# Shaping a nanobody against ribosomal protein bS20

The target was small ribosomal subunit protein bS20 from an Opitutae bacterium.

Target sequence: MANSKSALKNARKTRARTLRNRHVKSRLKTLERQFQTCLEGKDEEAARKASAIFISALDRAAKSSIIHENKAARKKSACAKKLAAGAKTPSKSSQDKAPEETPEVTEES

Starting nanobody, numbered sequentially along the chain: QVQLVETGGGLVQPGGSLRLSCTASGFTFSDYDMTWYRQAPGKQRELVAVISPDGGDANYTDSVRGRFTISRDNTKNMVYLQMNSLKPEDTAVYYCNVLFYDSWGQGTQVTVSS

Modelled complex:
Amino acid sequence: MANSKSALKNARKTRARTLRNRHVKSRLKTLERQFQTCLEGKDEEAARKASAIFISALDRAAKSSIIHENKAARKKSACAKKLAAGAKTPSKSSQDKAPEETPEVTEES
Amino acid sequence: QVQLVETGGGLVQPGGSLRLSCTASGFTFSDYDMTWYRQAPGKQRELVAVISPDGGDANYTDSVRGRFTISRDNTKNMVYLQMNSLKPEDTAVYYCNVLFYDSWGQGTQVTVSS
């Protein structure tokens, strides 16, 4: 059992952060899902709005040390790439369209 | 400058209910998670409930789960705490706040006694 005051103090700090951290992490998952849904629905304006909300929440979570800065950076980069992929296929489905226009690809590869 | 004004406290018998309200100003309310804390006499302030900006995610400390419900109305810049099945140990001053802010109003007193 934790017998030191240092160990007891750390356990109390952990419990005090559990509700906050759980809430923020759950919200990040919800926002990421909403962004992905907007991308799959091909509504570019909704996807940009959803990504801005998600990115802001990632920054706040990293600033508060709930997630690591590297995790926030990876998620933000993934958002930018997904939005850029949608921009390369304007007014069309975002599914695999850009590279498929190569000349007569017999590559069902 | 963030301003938060809590209302709705009072004296109630055990098993009773109260609804607390908080009016917020000085910031873009719909962008922020909102919280309720409480501070009983001689104790430190504790986080009781938290709600996401769109109201879709809410979380509670174990001692109030199932009895308290946090909600918000972004058109009125208000956050609420519905408190049911109140117990004497719920007696405290209740405060609303923005998550991660450390600026407090006067709060509203809730007293649960026979």

All structures and outcomes here were predicted by computation rather than measured.

## The CDR3 loop and its neighbours

The first step set Leu99 to Phe and Phe100 to Tyr against the starting design, and predicted binding favored the start. In the binder's third antigen-binding loop, CDR3, both original residues lay against target Arg20, and Phe100 also reached Val24, Ser64 and Ile66. The variant had no reliable bound structure, so a poor fit for the added bulk or hydroxyl remained only a possibility.

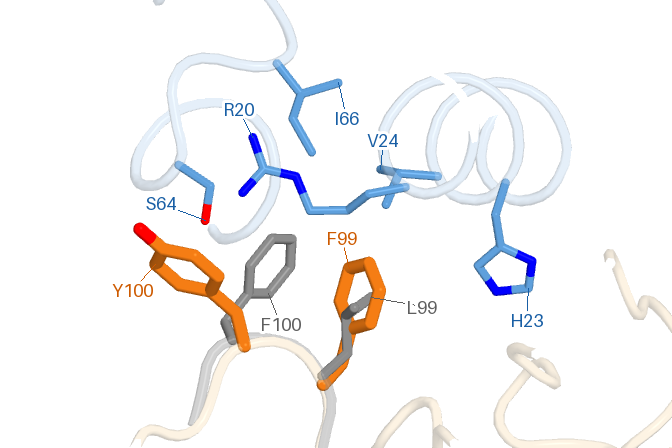
Leu99 to Phe and Phe100 to Tyr, laid onto the earlier pose, with old side chains gray, new ones orange and target Arg20, His23, Val24, Ser64 and Ile66 blue. Here and below, any dashes link polar atoms that lie close in one sampled model; the text follows the consensus of the predictions, so the two can differ.

The variant with Tyr32 to Asn, Ser52 to Thr and Leu99 to Ile showed reduced predicted binding. Tyr32 in CDR1 had grazed target Arg60, while Ser52 in CDR2 had rested on Arg27 and Leu99 on Arg20. Thr and Ile both branch next to the backbone, which can alter packing, but the variant's placement was too uncertain to assign blame.

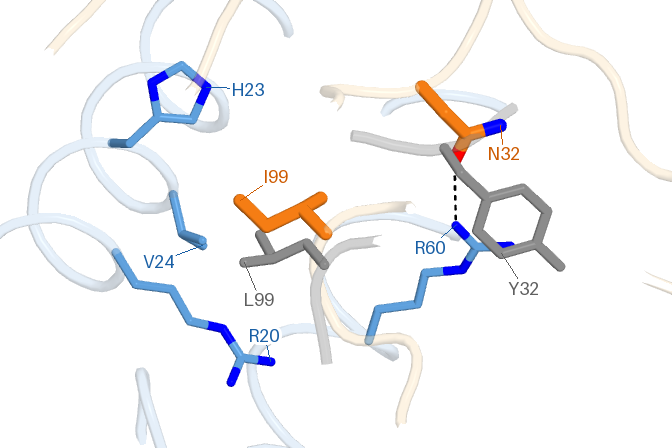
Leu99 to Ile and Tyr32 to Asn, with target Arg20, His23, Val24 and Arg60.

## CDR1 and the edge of CDR2

For Asp33 to Ser with Asp57 to Trp, the computed verdict was a loss. Asp33 had hydrogen-bonded to target His23, and Asp57 to Thr30. No dependable complex emerged, though removing two acids beside an arginine-rich helix may have weakened the attraction.

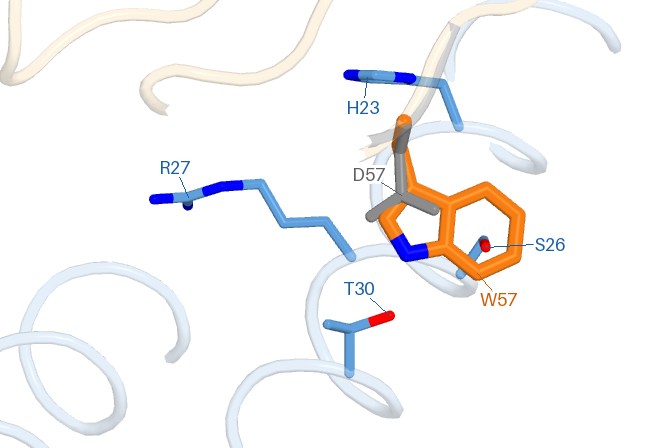
Asp57 to Trp, laid onto the earlier pose, with target His23, Ser26, Arg27 and Thr30.

In the next step, Asp31 to Tyr, Met34 to Val and Leu99 to Met lowered predicted binding. The backbone of Asp31 had hydrogen-bonded to target Arg60, and Leu99 had leaned on Arg20. Met34 had no lasting target contact, and this position usually supports the loop from within. The variant could not be placed with confidence, leaving the cause open.

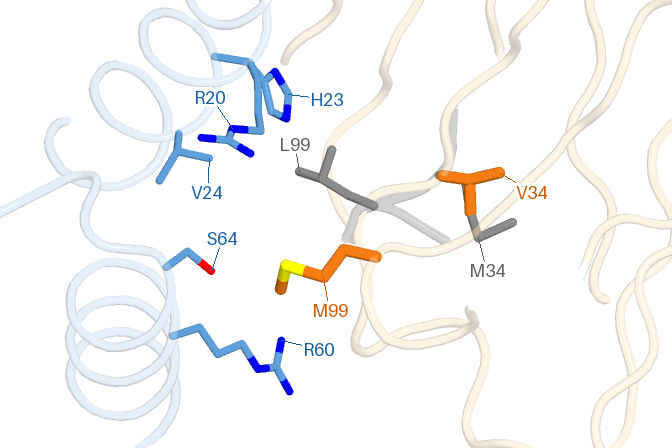
Leu99 to Met and Met34 to Val, laid onto the earlier pose, with target Arg20, His23, Val24, Arg60 and Ser64.

Following Tyr32 to Phe alone, modelled binding was reduced. The edit removed just a hydroxyl from a residue that only brushed target Arg60, yet the binder's position became uncertain. That faint contact did not explain the loss.

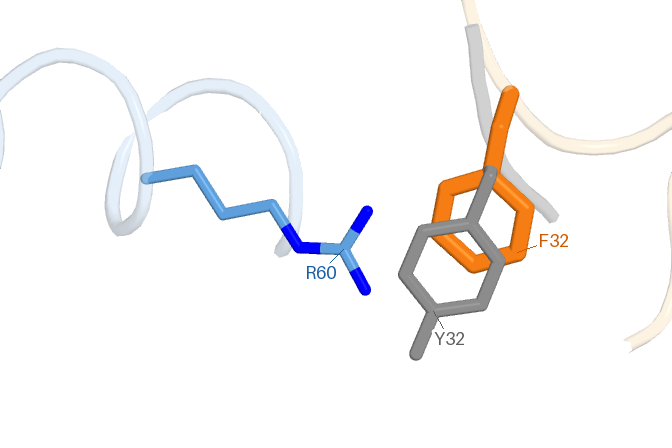
Tyr32 to Phe, with target Arg60.

Asp31 to Tyr, Asp33 to Asn and Asp57 to Ser together appeared detrimental to predicted binding. The three aspartates had hydrogen-bonded to target Arg60, His23 and Thr30, respectively. Asn and Ser can still form such bonds, so the lost negative charge was a plausible culprit, though there was no trustworthy structure to check. The start remained the best design so far.

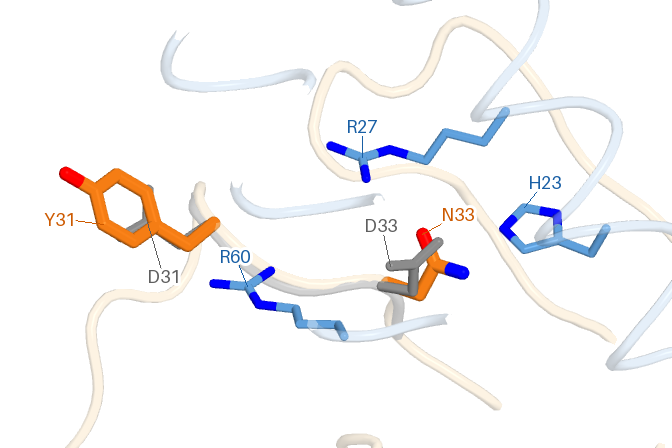
Asp33 to Asn and Asp31 to Tyr, laid onto the earlier pose, with target His23, Arg27 and Arg60.

## Around target Leu19, His23 and Arg60

Val50 to Leu, set against the best design so far, had the advantage in predicted binding. At the base of CDR2, valine had touched only target His23. Leucine, one carbon larger, reached Leu19 and Arg20 too, and binder Asp57 settled against target Thr30. Fuller packing along the helix probably helped, and the edit was kept.

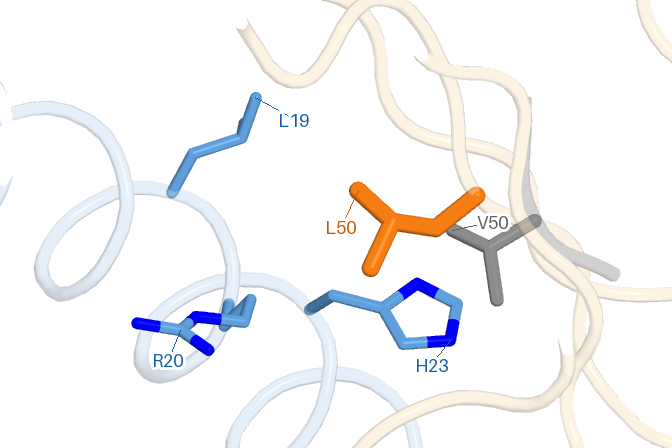
Val50 to Leu, with target Leu19, Arg20 and His23.

The variant with Asp31 to Leu, Tyr32 to Glu and Asp57 to Leu showed improved binding in the prediction. Glu32 formed a salt bridge with target Arg60, which tyrosine had only skimmed. Leu31 exchanged the backbone bond to Arg60 for contact with target Ile53. Leu57 left target Thr30 to lie along His23, Ser26 and Arg27. Elsewhere, binder Leu50 lost contact with Arg20, and binder Ser52 eased away from Arg27.

The binder became less negative overall, which suggested that the placement of acids mattered more than their number. No edit could be credited alone, and all three were carried forward.

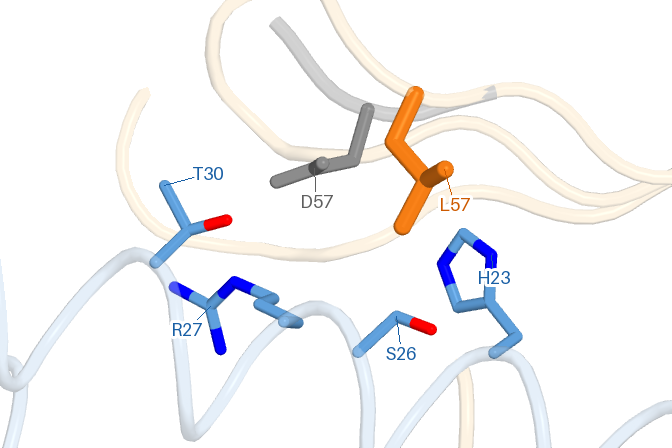
Asp57 to Leu, with target His23, Ser26, Arg27 and Thr30.

Leu31 to Trp with Leu50 to Met came next, and the verdict was a large predicted loss. Trp31 gave up target Ile53 and only grazed Arg27, while Met50 kept Leu19 and His23 and added Arg20. The bulky ring may have fitted poorly, or flexible methionine may have served less well than a branched side chain. The step could not separate the two.

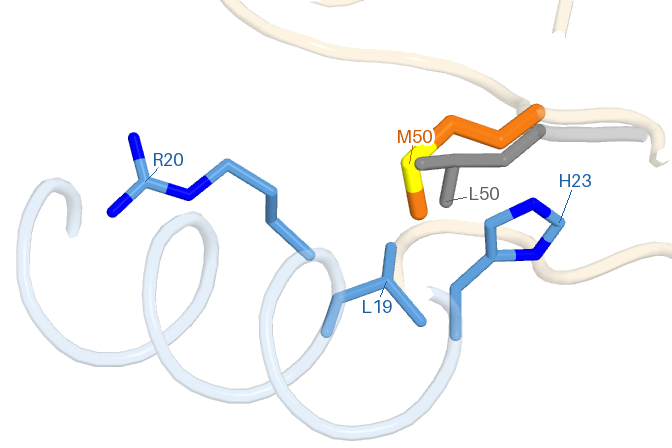
Leu50 to Met, with target Leu19, Arg20 and His23.

## CDR2 along target Arg22 and Arg27

On its own, Pro53 to Asp lowered predicted binding. Binder Pro53 had rested against target Arg27. The new aspartate formed a salt bridge with that arginine, as did binder Asp54, but binder Asp33 lost the bridge it had by then made to it. Binder Leu50 and Ser52 also regained their packing on Arg20 and Arg27. The added contacts apparently did not make up for displacing Asp33 or losing proline's rigid ring.

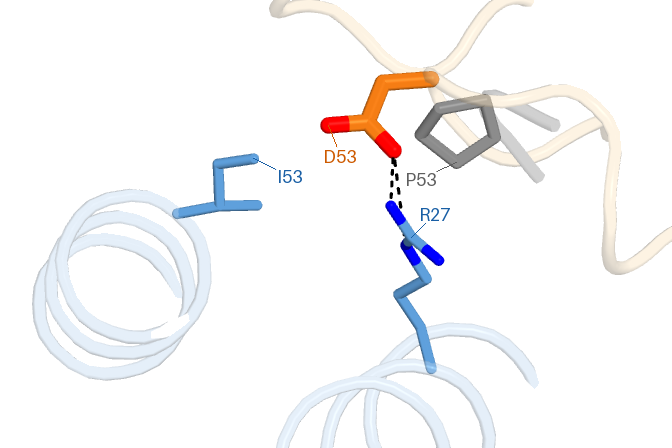
Pro53 to Asp, with target Arg27 and Ile53.

Following Ile51 to Arg and Ser52 to Arg, computed binding was sharply reduced. Both residues had sat at the fringe of target His23, with Ser52 also near Arg27. The variant found no convincing position, perhaps because two long, positive side chains crowded the loop or were repelled by the basic helix.

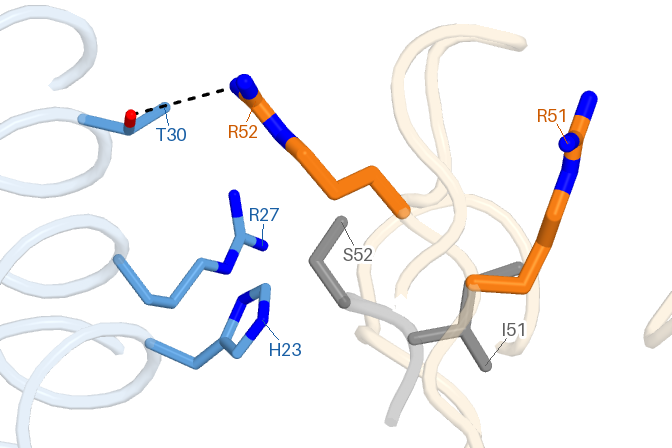
Ile51 to Arg and Ser52 to Arg, with target His23, Arg27 and Thr30.

Leu50 to Ile with Asn59 to Asp appeared highly beneficial to predicted binding. Ile50 touched target Leu19 and His23, just as leucine had. Asp59 stayed against Leu19 but traded asparagine's packing and hydrogen bond with His23 for a salt bridge to Arg22. That charge pair was the likeliest explanation, although neither edit was tested alone. The gain came despite binder Arg65 moving close to the similarly charged target Arg22, and both edits were kept.

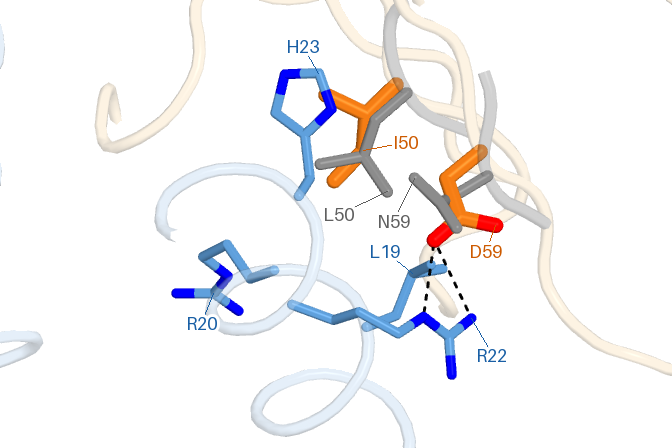
Leu50 to Ile and Asn59 to Asp, with target Leu19, Arg20, Arg22 and His23.

## Binder position 33, facing target His23

Asp33 to His, compared with the best design so far, fell far behind in predicted binding. Aspartate had both hydrogen-bonded to target His23 and formed a salt bridge with Arg27. Histidine, usually neutral, kept only the hydrogen bond. The effect also spread: binder Asp59 swapped its Arg22 bridge for a hydrogen bond to His23, and framework Leu47 gained contact with target Arg20. Losing two salt bridges probably accounted for the drop.

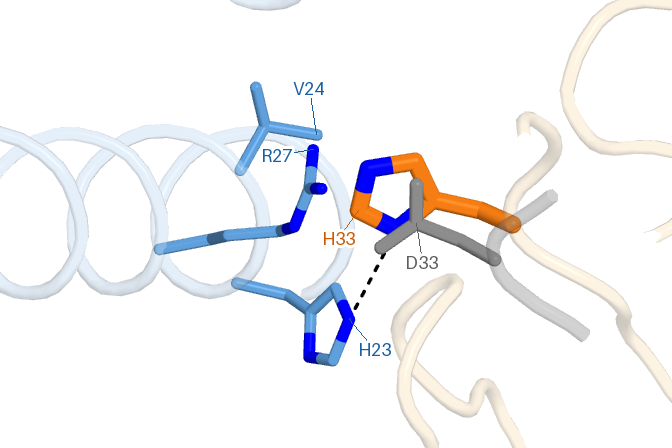
Asp33 to His, with target His23, Val24 and Arg27.

The variant with Asp33 to Tyr and Ile51 to Val showed greatly reduced modelled binding. It yielded no reliable complex. Since Ile51 had hardly touched target His23, suspicion fell mainly on putting a large, neutral ring where Asp33 had engaged His23 and Arg27.

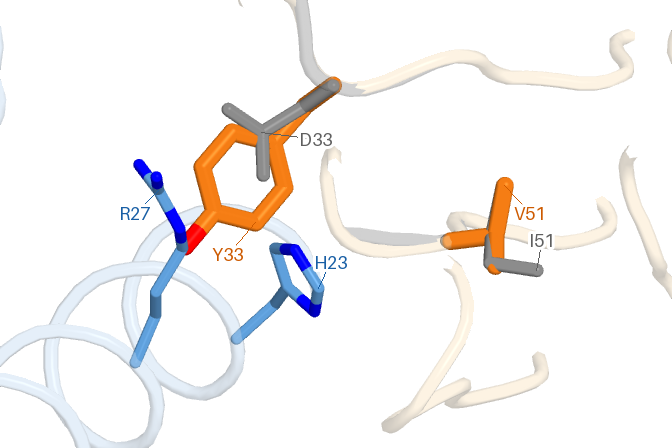
Asp33 to Tyr and Ile51 to Val, laid onto the earlier pose, with target His23 and Arg27.

## Across CDR1 and CDR2

For Leu31 to Pro, Pro53 to Met and Asp59 to Arg, the computed verdict was a large loss. In the best design so far, the Leu31 backbone hydrogen-bonded to target Arg60, Pro53 lay on Arg27, and Asp59 touched Leu19 and paired with Arg22. The variant's contacts could not be established. Reversing the charge opposite Arg22 likely hurt, and adding one proline while removing another could have reshaped both loops.

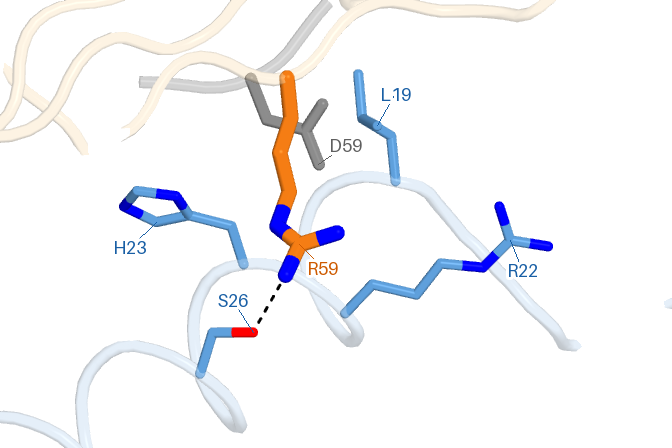
Asp59 to Arg, with target Leu19, Arg22, His23 and Ser26.

Together, Ile51 to Leu and Pro53 to Ala lowered predicted binding steeply. Position 51 stayed at the margin of target His23, while the smaller Ala53 scarcely reached Arg27. Binder Phe100 picked up contact with target Val24. Proline's packing or stiffness may have been missed, though Leu51 could also have disturbed the loop.

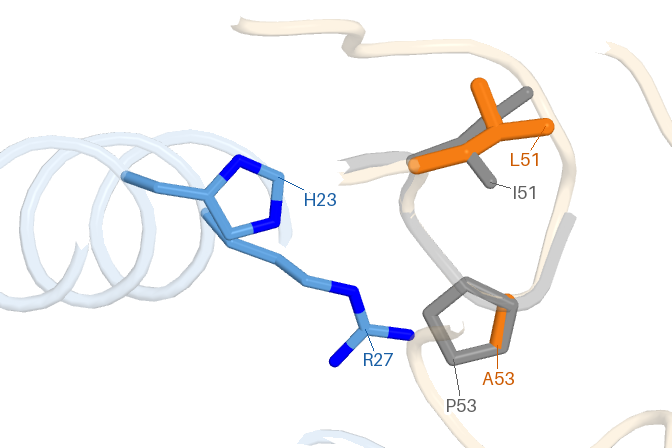
Pro53 to Ala and Ile51 to Leu, with target His23 and Arg27.

Following Leu31 to Asp, Glu32 to Tyr and Asp59 to Asn, expected binding was much reduced. All three edits restored starting residues. Positions 31 and 32 lost their backbone bond and salt bridge to target Arg60 and merely brushed it. Asn59 kept Leu19 and recovered its packing and hydrogen bond with His23, but the Arg22 bridge was gone. This supported the value of the two charge pairs without isolating either.

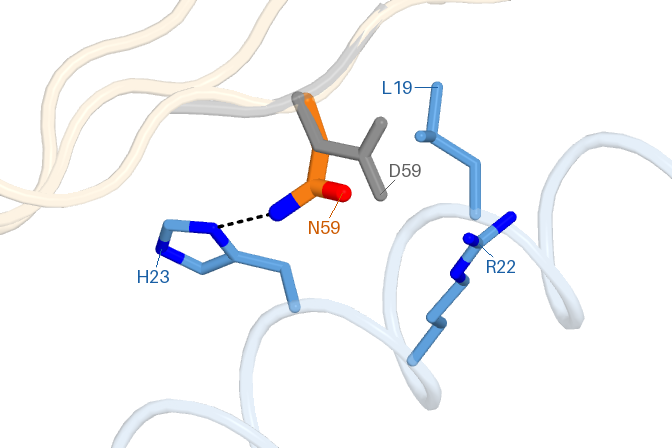
Asp59 to Asn, with target Leu19, Arg22 and His23.

## The whole interface

The best design overall carried Asp31 to Leu, Tyr32 to Glu, Val50 to Ile, Asp57 to Leu and Asn59 to Asp. Its interface was modelled with confidence, and its predicted binding was far better than that of the start.

Final sequence: QVQLVETGGGLVQPGGSLRLSCTASGFTFSLEDMTWYRQAPGKQRELVAIISPDGGLADYTDSVRGRFTISRDNTKNMVYLQMNSLKPEDTAVYYCNVLFYDSWGQGTQVTVSS

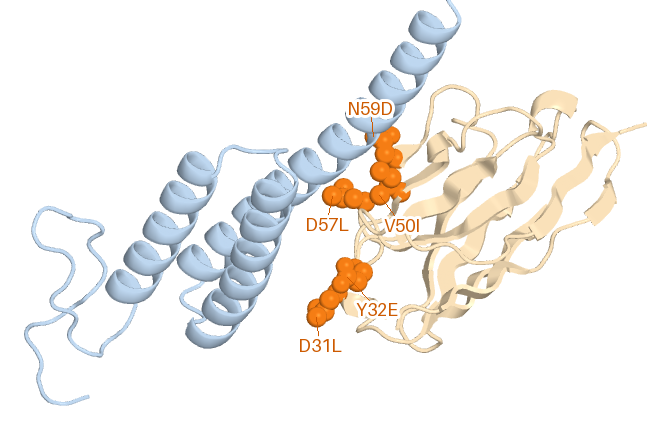
The final complex, with the target pale blue, the binder pale orange and the side chains that differ from the start as orange spheres.

The predictions favored acids placed opposite particular target arginines: Glu32 at Arg60, Asp59 at Arg22, and Asp33 at Arg27 with a further hydrogen bond to His23. Of these, only Asp33 was tested by a single edit.

Around those pairs, they favored nonpolar packing. Binder Ile50 covered target Leu19 and His23, Pro53 met Arg27, and Leu57 lay along Ser26 and Arg27, while Leu31 held Arg60 through its backbone. In CDR3, Leu99 and Phe100 shared target Arg20, with Phe100 extending to Ser64 and Ile66. From the framework, Leu47 met target Ala16 and Leu19, and Gln44 met Lys9.

The predictions disfavored replacing binder Asp33 or Pro53, even when the substitute made a salt bridge of its own. With less certainty, because the edits came in groups, they also argued against arginines in CDR2, large aromatic rings at position 31 and changes to Leu99 or Phe100.